The target is a muconolactone isomerase domain-containing protein from Actinomycetota.

Target sequence: MEFLVLSERDLVNFSLADFEPYIPGETNTIRRLYGEGKVRNIWLRGDTRGVCFILEAQDAAEAQAIIDALPLAQAKMSSFQLIPLNPYGGFAQQQ

Starting nanobody, numbered sequentially along its chain: QVQLQESGGGLVQPGGSLRLSCAASGFTFSNYEMNWVRQAPGEGREWVSSIMLNGKKKYYADSVKGRFTIARDNVKNTLYLLMDSLKSDDTAVYYCARTNPYSAYGSLDFDSWGQGTQVTVSS

Here is the predicted structure of the unmutated complex.
Amino acid sequence: MEFLVLSERDLVNFSLADFEPYIPGETNTIRRLYGEGKVRNIWLRGDTRGVCFILEAQDAAEAQAIIDALPLAQAKMSSFQLIPLNPYGGFAQQQ
Amino acid sequence: QVQLQESGGGLVQPGGSLRLSCAASGFTFSNYEMNWVRQAPGEGREWVSSIMLNGKKKYYADSVKGRFTIARDNVKNTLYLLMDSLKSDDTAVYYCARTNPYSAYGSLDFDSWGQGTQVTVSS
Repeated sequence: MEFLVLSERDLVNFSLADFEPYIPGETNTIRRLYGEGKVRNIWLRGDTRGVCFILEAQDAAEAQAIIDALPLAQAKMSSFQLIPLNPYGGFAQQQ
Repeated sequence: QVQLQESGGGLVQPGGSLRLSCAASGFTFSNYEMNWVRQAPGEGREWVSSIMLNGKKKYYADSVKGRFTIARDNVKNTLYLLMDSLKSDDTAVYYCARTNPYSAYGSLDFDSWGQGTQVTVSS
């Protein structure tokens, strides 16, 4: 099952410099998840400081566990929204 | 070629106001996060403010919050910094900078800079 993940940095409670020590670990974790087929596409958001990615997981509990293991999630320095996605049926259905 | 040119600097008394402009050319301005960075004499560069692509989300260093306003005009390809309640500590060269779109997540990495405009706050 696919999930849309939207993240945003907490720049109210943290400065940009506070994020620097976590960037290598965050990047390496995303690289590993991509190699495992769990992260499919990832983008930097243009509307706020954060990322948008497609996460492959069996269910919402697994998806949330993967998110919670991200370094910025563990540090509570970013917020995450998890949106379950269903296949778009309009291409295959005749009504 | 990416070009950024700042203007609007000058000498102002404490408590005064200035409006800085940065004319952008050579790239699709609306596709980039834009920034103001300043450098006081003998000091390193200090990030001042950032604005996201559509102009809605804005970020400020604590030292300027409530006094400075960043804005952009994506039709005129121009970045602005409205500076109010200026202090002597605001004396610096102010640079317009473009965020590297390929930078690591969460790093402030700038791939293009203007020449800078001098702001001097003295009585």

Every structure here is a computed model of the target with its binder, and every binding outcome is predicted rather than measured.

## Step 1

What happens when the binder receives Glu33→Gln in CDR1, Ser50→Tyr in CDR2 and Pro101→Tyr in CDR3?

Predicted binding is reduced, so the starting design remains the parent sequence. In the parent, Glu33 forms a salt bridge with target Arg49, Ser50 hydrogen-bonds to the same arginine, and Pro101 only grazes target Leu44. The variant cannot be placed reliably on the target. Removing a charge and adding bulk beside Arg49 may both hurt, but their effects cannot be separated here.

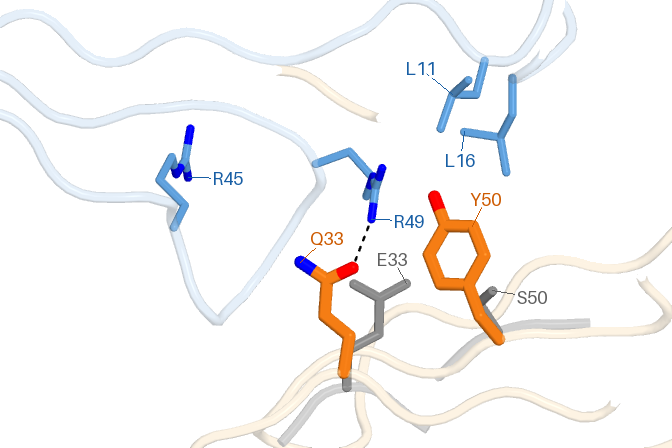
Binder Ser50→Tyr and Glu33→Gln, with old side chains gray, new ones orange, and target Leu11, Leu16, Arg45 and Arg49 blue. Here and below, any dashes link polar atoms that lie close in one sampled model; a bond that most other predictions lack is treated as absent in the text.

## Step 2

How does the binder fare with Asn31→Ser in CDR1, plus Tyr102→Asn and Ser103→Gly in CDR3?

It is predicted to bind worse, and the changes are dropped. Positions 31 and 102 make no consistent target contact before or after, while position 103 loses a faint touch on target Leu44. Nearby, binder Tyr105 loses its hydrogen bond to target Ser7, which suggests an indirect effect on loop shape.

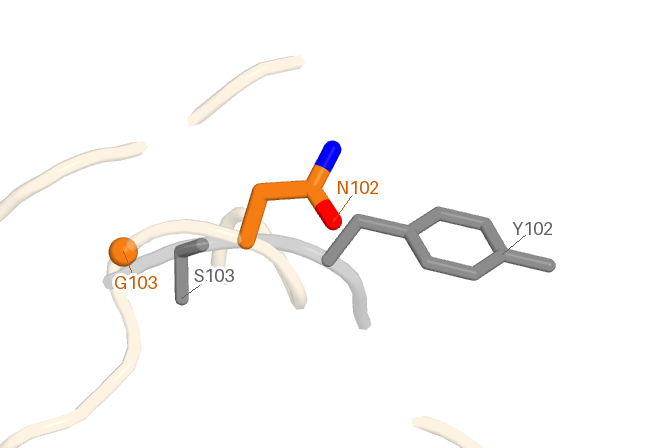
The binder changes Ser103→Gly and Tyr102→Asn, with no target residue near enough to draw.

## Step 3

What does Ser107→Leu in CDR3 do?

Predicted binding is improved, and this becomes the parent sequence. Serine only brushes target Arg9 and Glu20, whereas leucine rests against target Glu20 and Ile23. The larger, nonpolar side chain probably buries more surface. The bond from binder Tyr105 to target Ser7 disappears here too, so a design can improve without it.

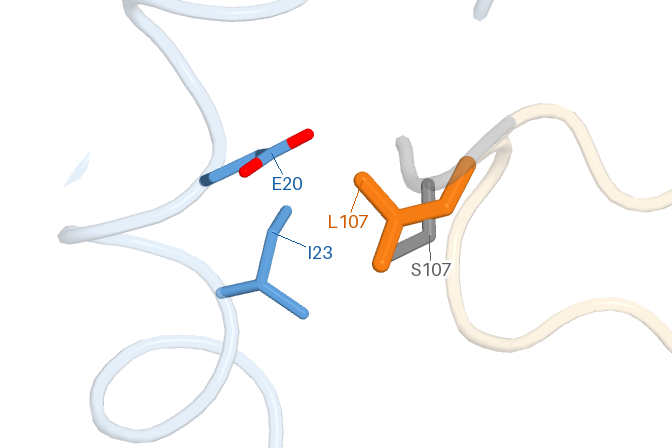
Binder Ser107→Leu beside target Glu20 and Ile23.

## Step 4

What follows from Lys57→Ile in CDR2?

Predicted binding is greatly reduced, and lysine stays. Lys57 forms a salt bridge with target Glu8 and lies against target Thr48. With isoleucine, no dependable binding arrangement emerges. Isoleucine offers hydrocarbon but no positive charge, making the lost salt bridge a likely cause.

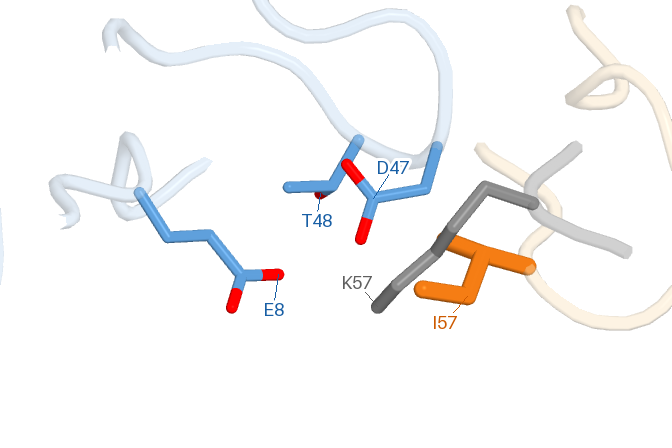
Binder Lys57→Ile with target Glu8, Asp47 and Thr48.

## Step 5

How does Leu53→Asp, also in CDR2, affect the design?

The variant is predicted to bind much worse and is set aside. Leu53 covers target Gly46, and their backbones share a hydrogen bond. With aspartate, the binder's placement becomes uncertain. Aspartate could in principle keep the backbone bond, so the trouble may be burying a charge, particularly near target Asp47.

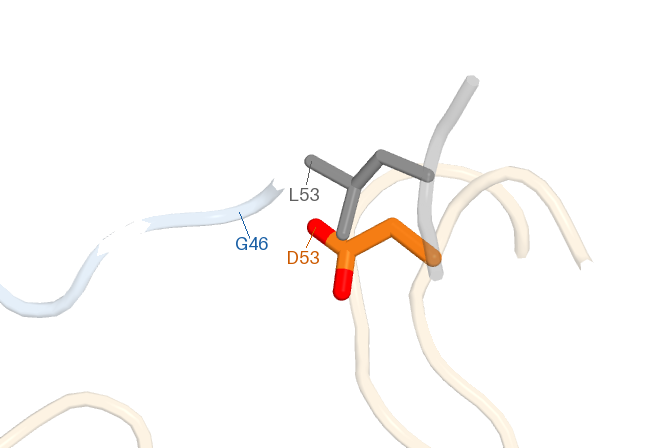
Binder Leu53→Asp next to target Gly46.

## Step 6

What if Met52→Tyr and Lys57→His in CDR2 accompany Pro101→Ile in CDR3?

Predicted binding is sharply reduced, leaving the parent sequence in place. Met52 lies along the target loop of Gly46, Asp47 and Thr48, and the variant has no trustworthy modelled fit. A rigid ring may follow that loop less easily than methionine, and the shorter, mostly neutral histidine is an unlikely substitute for lysine opposite target Glu8. No single change can be blamed.

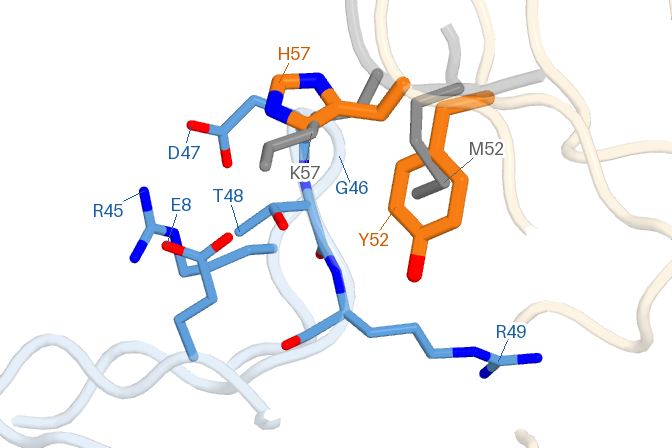
Binder Met52→Tyr and Lys57→His with target Glu8 and the stretch from Arg45 to Arg49.

## Step 7

What comes of Ser103→Arg, Ala104→Gly and Gly106→Asn together in CDR3?

The design is predicted to bind better, and all three enter the parent sequence. Arg103 settles against target Leu44, which serine hardly reached. Gly104 lightly touches that leucine, and position 106 trades a faint contact with target Arg9 for one with Ile23.

Their neighbours shift as well. Binder Tyr105 leaves target Leu72 and gains Ile30 and Ile42, while binder Leu107 leaves target Ile23 and gains Arg9. The benefit may come from reseating the loop as a whole.

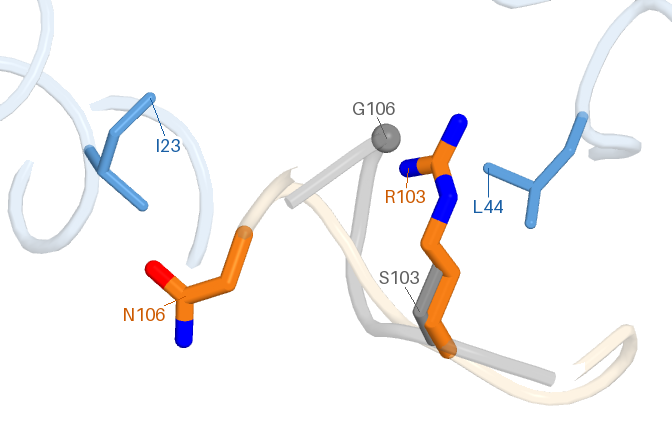
Binder Gly106→Asn and Ser103→Arg near target Ile23 and Leu44, with the old binder overlaid on the new pose.

## Step 8

How do Arg103→Leu and Leu107→Ser in CDR3 compare with the parent sequence?

Predicted binding is much reduced, and neither is kept. Leu103 has no stable target contact, so the packing against target Leu44 is gone. Leu107 lies against target Arg9 and Arg49 in the parent, whereas serine meets target Leu16. Binder Tyr105 also loses target Ile30 and Ile42. Either change, or both, could be unsettling the loop.

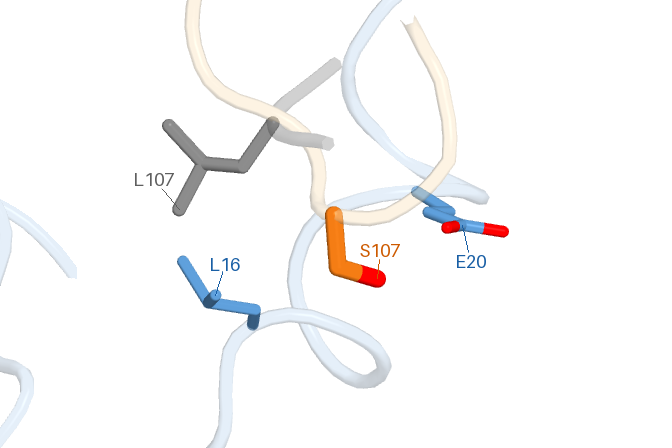
Binder Leu107→Ser near target Leu16 and Glu20, with the old binder superimposed on the new pose.

## Step 9

What does Arg103→Ile do alone?

This variant is predicted to bind far worse, so arginine remains. Isoleucine scarcely reaches target Leu44, and binder Tyr105 loses target Ile42. A hydrophobic side chain might seem the natural partner for leucine, but arginine's long, flexible stem probably provides reach that the short, branched isoleucine lacks.

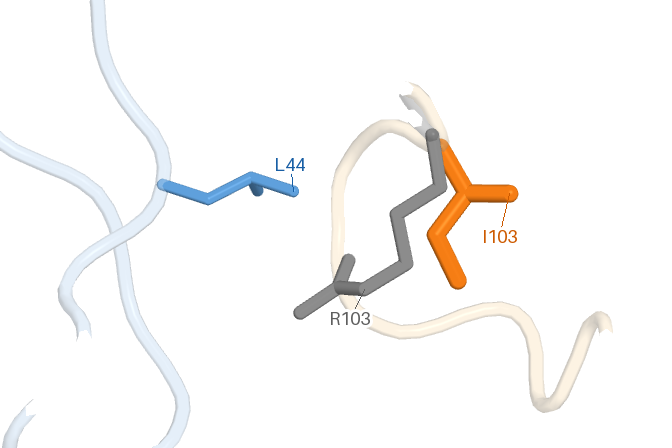
Binder Arg103→Ile beside target Leu44.

## Step 10

What results from pairing Arg103→Tyr with Tyr105→Glu in CDR3?

Predicted binding is strongly reduced, and the pair is discarded. Tyr103 still rests on target Leu44. Glu105 keeps the backbone hydrogen bond to target Arg9, adds a salt bridge with it and meets target Thr27. However, it gives up tyrosine's contacts with target Ile23, Ile30, Ile42 and Val51, and brings a negative charge against target Glu26. Repulsion and lost nonpolar packing plausibly outweigh the new bridge, though Tyr103 may contribute.

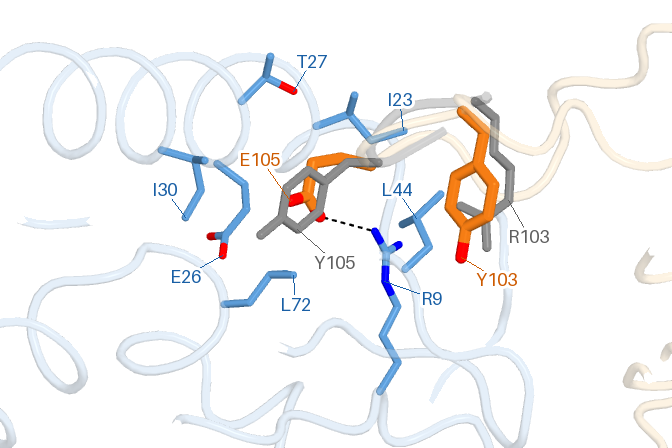
Binder Tyr105→Glu and Arg103→Tyr among target residues including Arg9, Ile23, Glu26, Thr27 and Leu44.

## Step 11

How does the design respond to Gly104→Tyr in CDR3?

It is predicted to bind much worse, and glycine is retained. Both residues only skim target Leu44, so the ring adds little, while binder Tyr105 loses target Ile42. These contacts hardly explain so large a drop. The loop may need glycine's small size or backbone freedom.

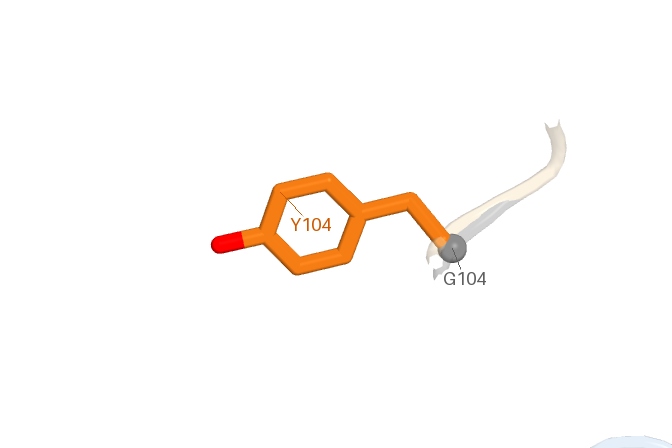
The binder change Gly104→Tyr, with no target residue close enough to show.

## Step 12

What is the effect of Glu33→Gln by itself?

Predicted binding is greatly reduced, so the parent sequence stands. Glutamine still touches target Arg49 but cannot form the salt bridge. Binder Met52 gains contact with that arginine, yet binder Arg103 loses target Leu44, and binder Tyr105 loses target Ile30 and Ile42. Since glutamine is nearly the same size as glutamate, charge is probably what matters at this CDR1 position.

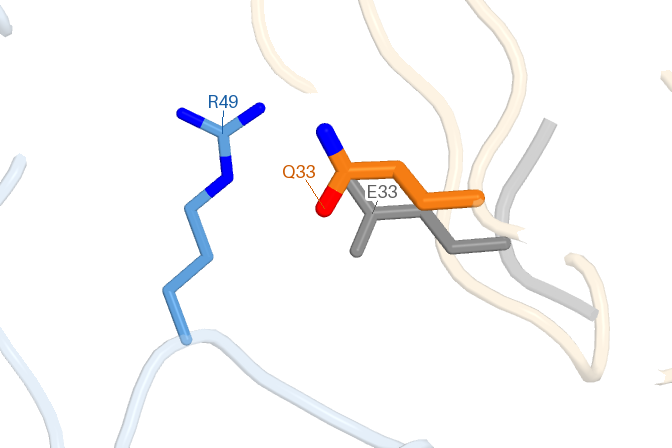
Binder Glu33→Gln facing target Arg49.

## Step 13

What happens with Leu53→Val in CDR2, plus Asn106→Tyr and Leu108→Ile in CDR3?

The variant is predicted to bind worse and is not carried forward. Val53 preserves both the backbone bond and the packing with target Gly46, Ile108 still meets target Leu16, and Tyr106 makes fuller contact with target Ile23 than asparagine does. The contacts do not account for the decline.

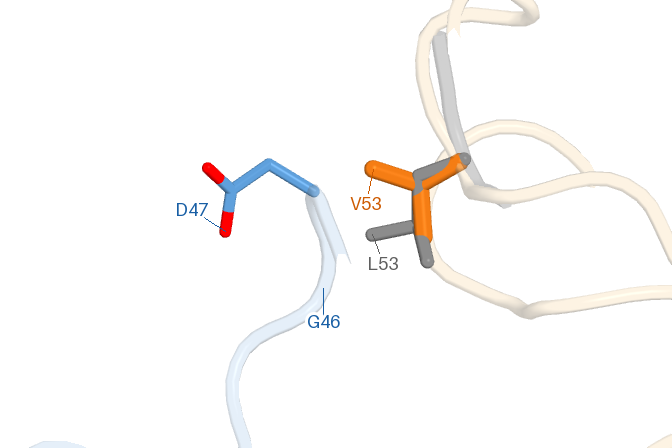
Binder Leu53→Val with target Gly46 and Asp47.

## Step 14

Where do Gly104→Ser and Leu107→Lys in CDR3 lead?

Predicted binding is sharply reduced, and both are dropped. Ser104 makes no lasting target contact. Lys107 abandons target Arg9 and Arg49 and only grazes target Glu20. Binder Asn106 gains packing against target Ile23, but binder Tyr105 loses target Ile23, Ile30 and Ile42. Lysine may be repelled by the two arginines, and losing glycine may also strain the loop.

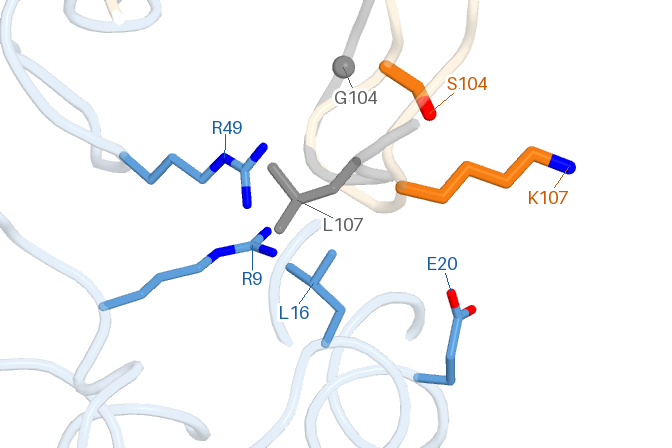
Binder Leu107→Lys and Gly104→Ser with target Arg9, Leu16, Glu20 and Arg49.

## Step 15

What do Pro101→Arg and Tyr105→Leu in CDR3 do together?

Predicted binding is improved, and both join the parent sequence. Arg101, like proline, only brushes target Leu44. Leu105 keeps the backbone bond to target Arg9 and the packing with target Ile23 and Glu26, while exchanging target Ile30, Ile42 and Val51 for Thr27. Leucine may suit this helix face because it packs without the charge that glutamate brought. Replacing proline could also relax the loop, so neither change earns sole credit.

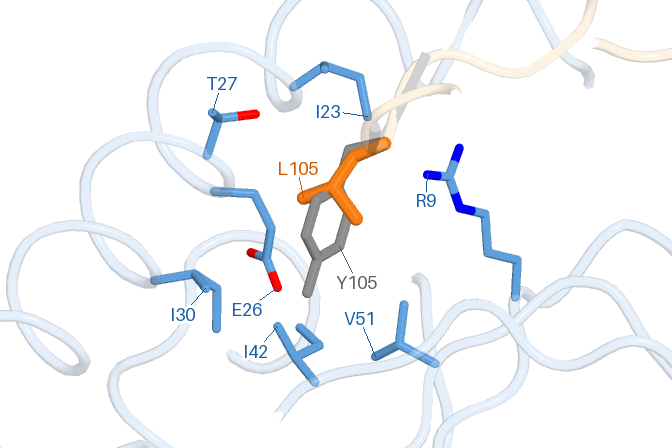
Binder Tyr105→Leu among target Arg9, Ile23, Glu26, Thr27, Ile30, Ile42 and Val51.

## Step 16

How do Leu53→Trp and Lys57→Ile in CDR2 fare alongside Gly104→Ala in CDR3?

The design is predicted to bind far worse, and none is adopted. Trp53 touches target Gly46 but loses the backbone bond, and binder Met52 loses its contact with that glycine. Ile57 keeps target Thr48 without the salt bridge to target Glu8, while Ala104 still only skims target Leu44. Lys57→Ile was damaging alone in step 4, though the other changes may add to the loss.

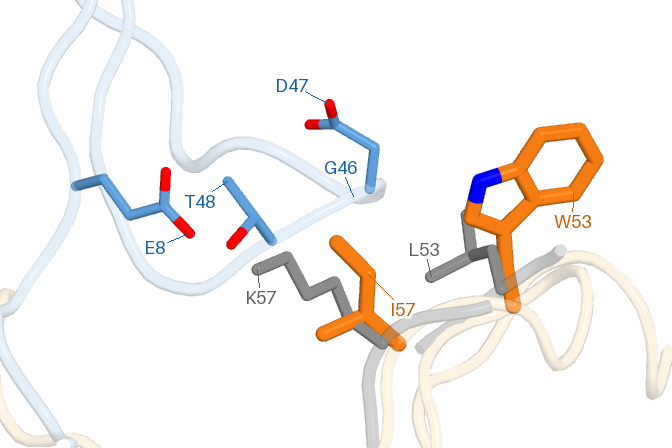
Binder Lys57→Ile and Leu53→Trp with target Glu8, Gly46, Asp47 and Thr48.

## The resulting design

The best design comes from step 15 and is predicted to bind far better than the start. It carries Pro101→Arg, Ser103→Arg, Ala104→Gly, Tyr105→Leu, Gly106→Asn and Ser107→Leu, all in CDR3.

Its sequence is: QVQLQESGGGLVQPGGSLRLSCAASGFTFSNYEMNWVRQAPGEGREWVSSIMLNGKKKYYADSVKGRFTIARDNVKNTLYLLMDSLKSDDTAVYYCARTNRYRGLNLLDFDSWGQGTQVTVSS

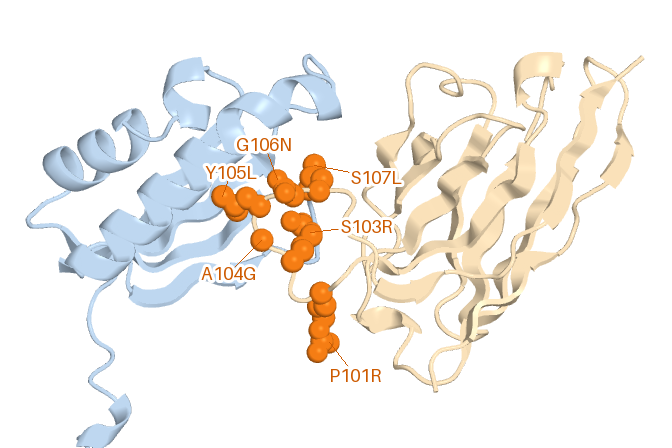
The whole final complex, with the target pale blue, the binder pale orange, and side chains that differ from the start as orange spheres.

## What this target wants

The predictions favor two charged anchors on the binder: Glu33 opposite target Arg49, and Lys57 opposite target Glu8. Around them, flexible Met52 and nonpolar Leu53 cover the target loop from Gly46 to Arg49, with Leu53 supplying a backbone hydrogen bond. Binder Ser50 and Tyr59 also hydrogen-bond to that loop, while framework Trp47 and CDR3 Leu108 cover target Leu16. Tyr59 and Trp47 are never varied, so their roles rest on modelled contacts alone.

In CDR3, the predictions favor a long arginine at 103 reaching target Leu44, and glycine at 104. They also favor leucine at 107 against target Arg9 and Arg49 and, in company with Arg101, leucine at 105 against the target helix, its backbone bonded to Arg9.

They disfavor neutralizing either anchor, placing aspartate at 53 or isoleucine at 103, and adding bulk at 104. Negative charge at 105 and positive charge at 107 also look unfavorable, though that evidence comes only from combined changes.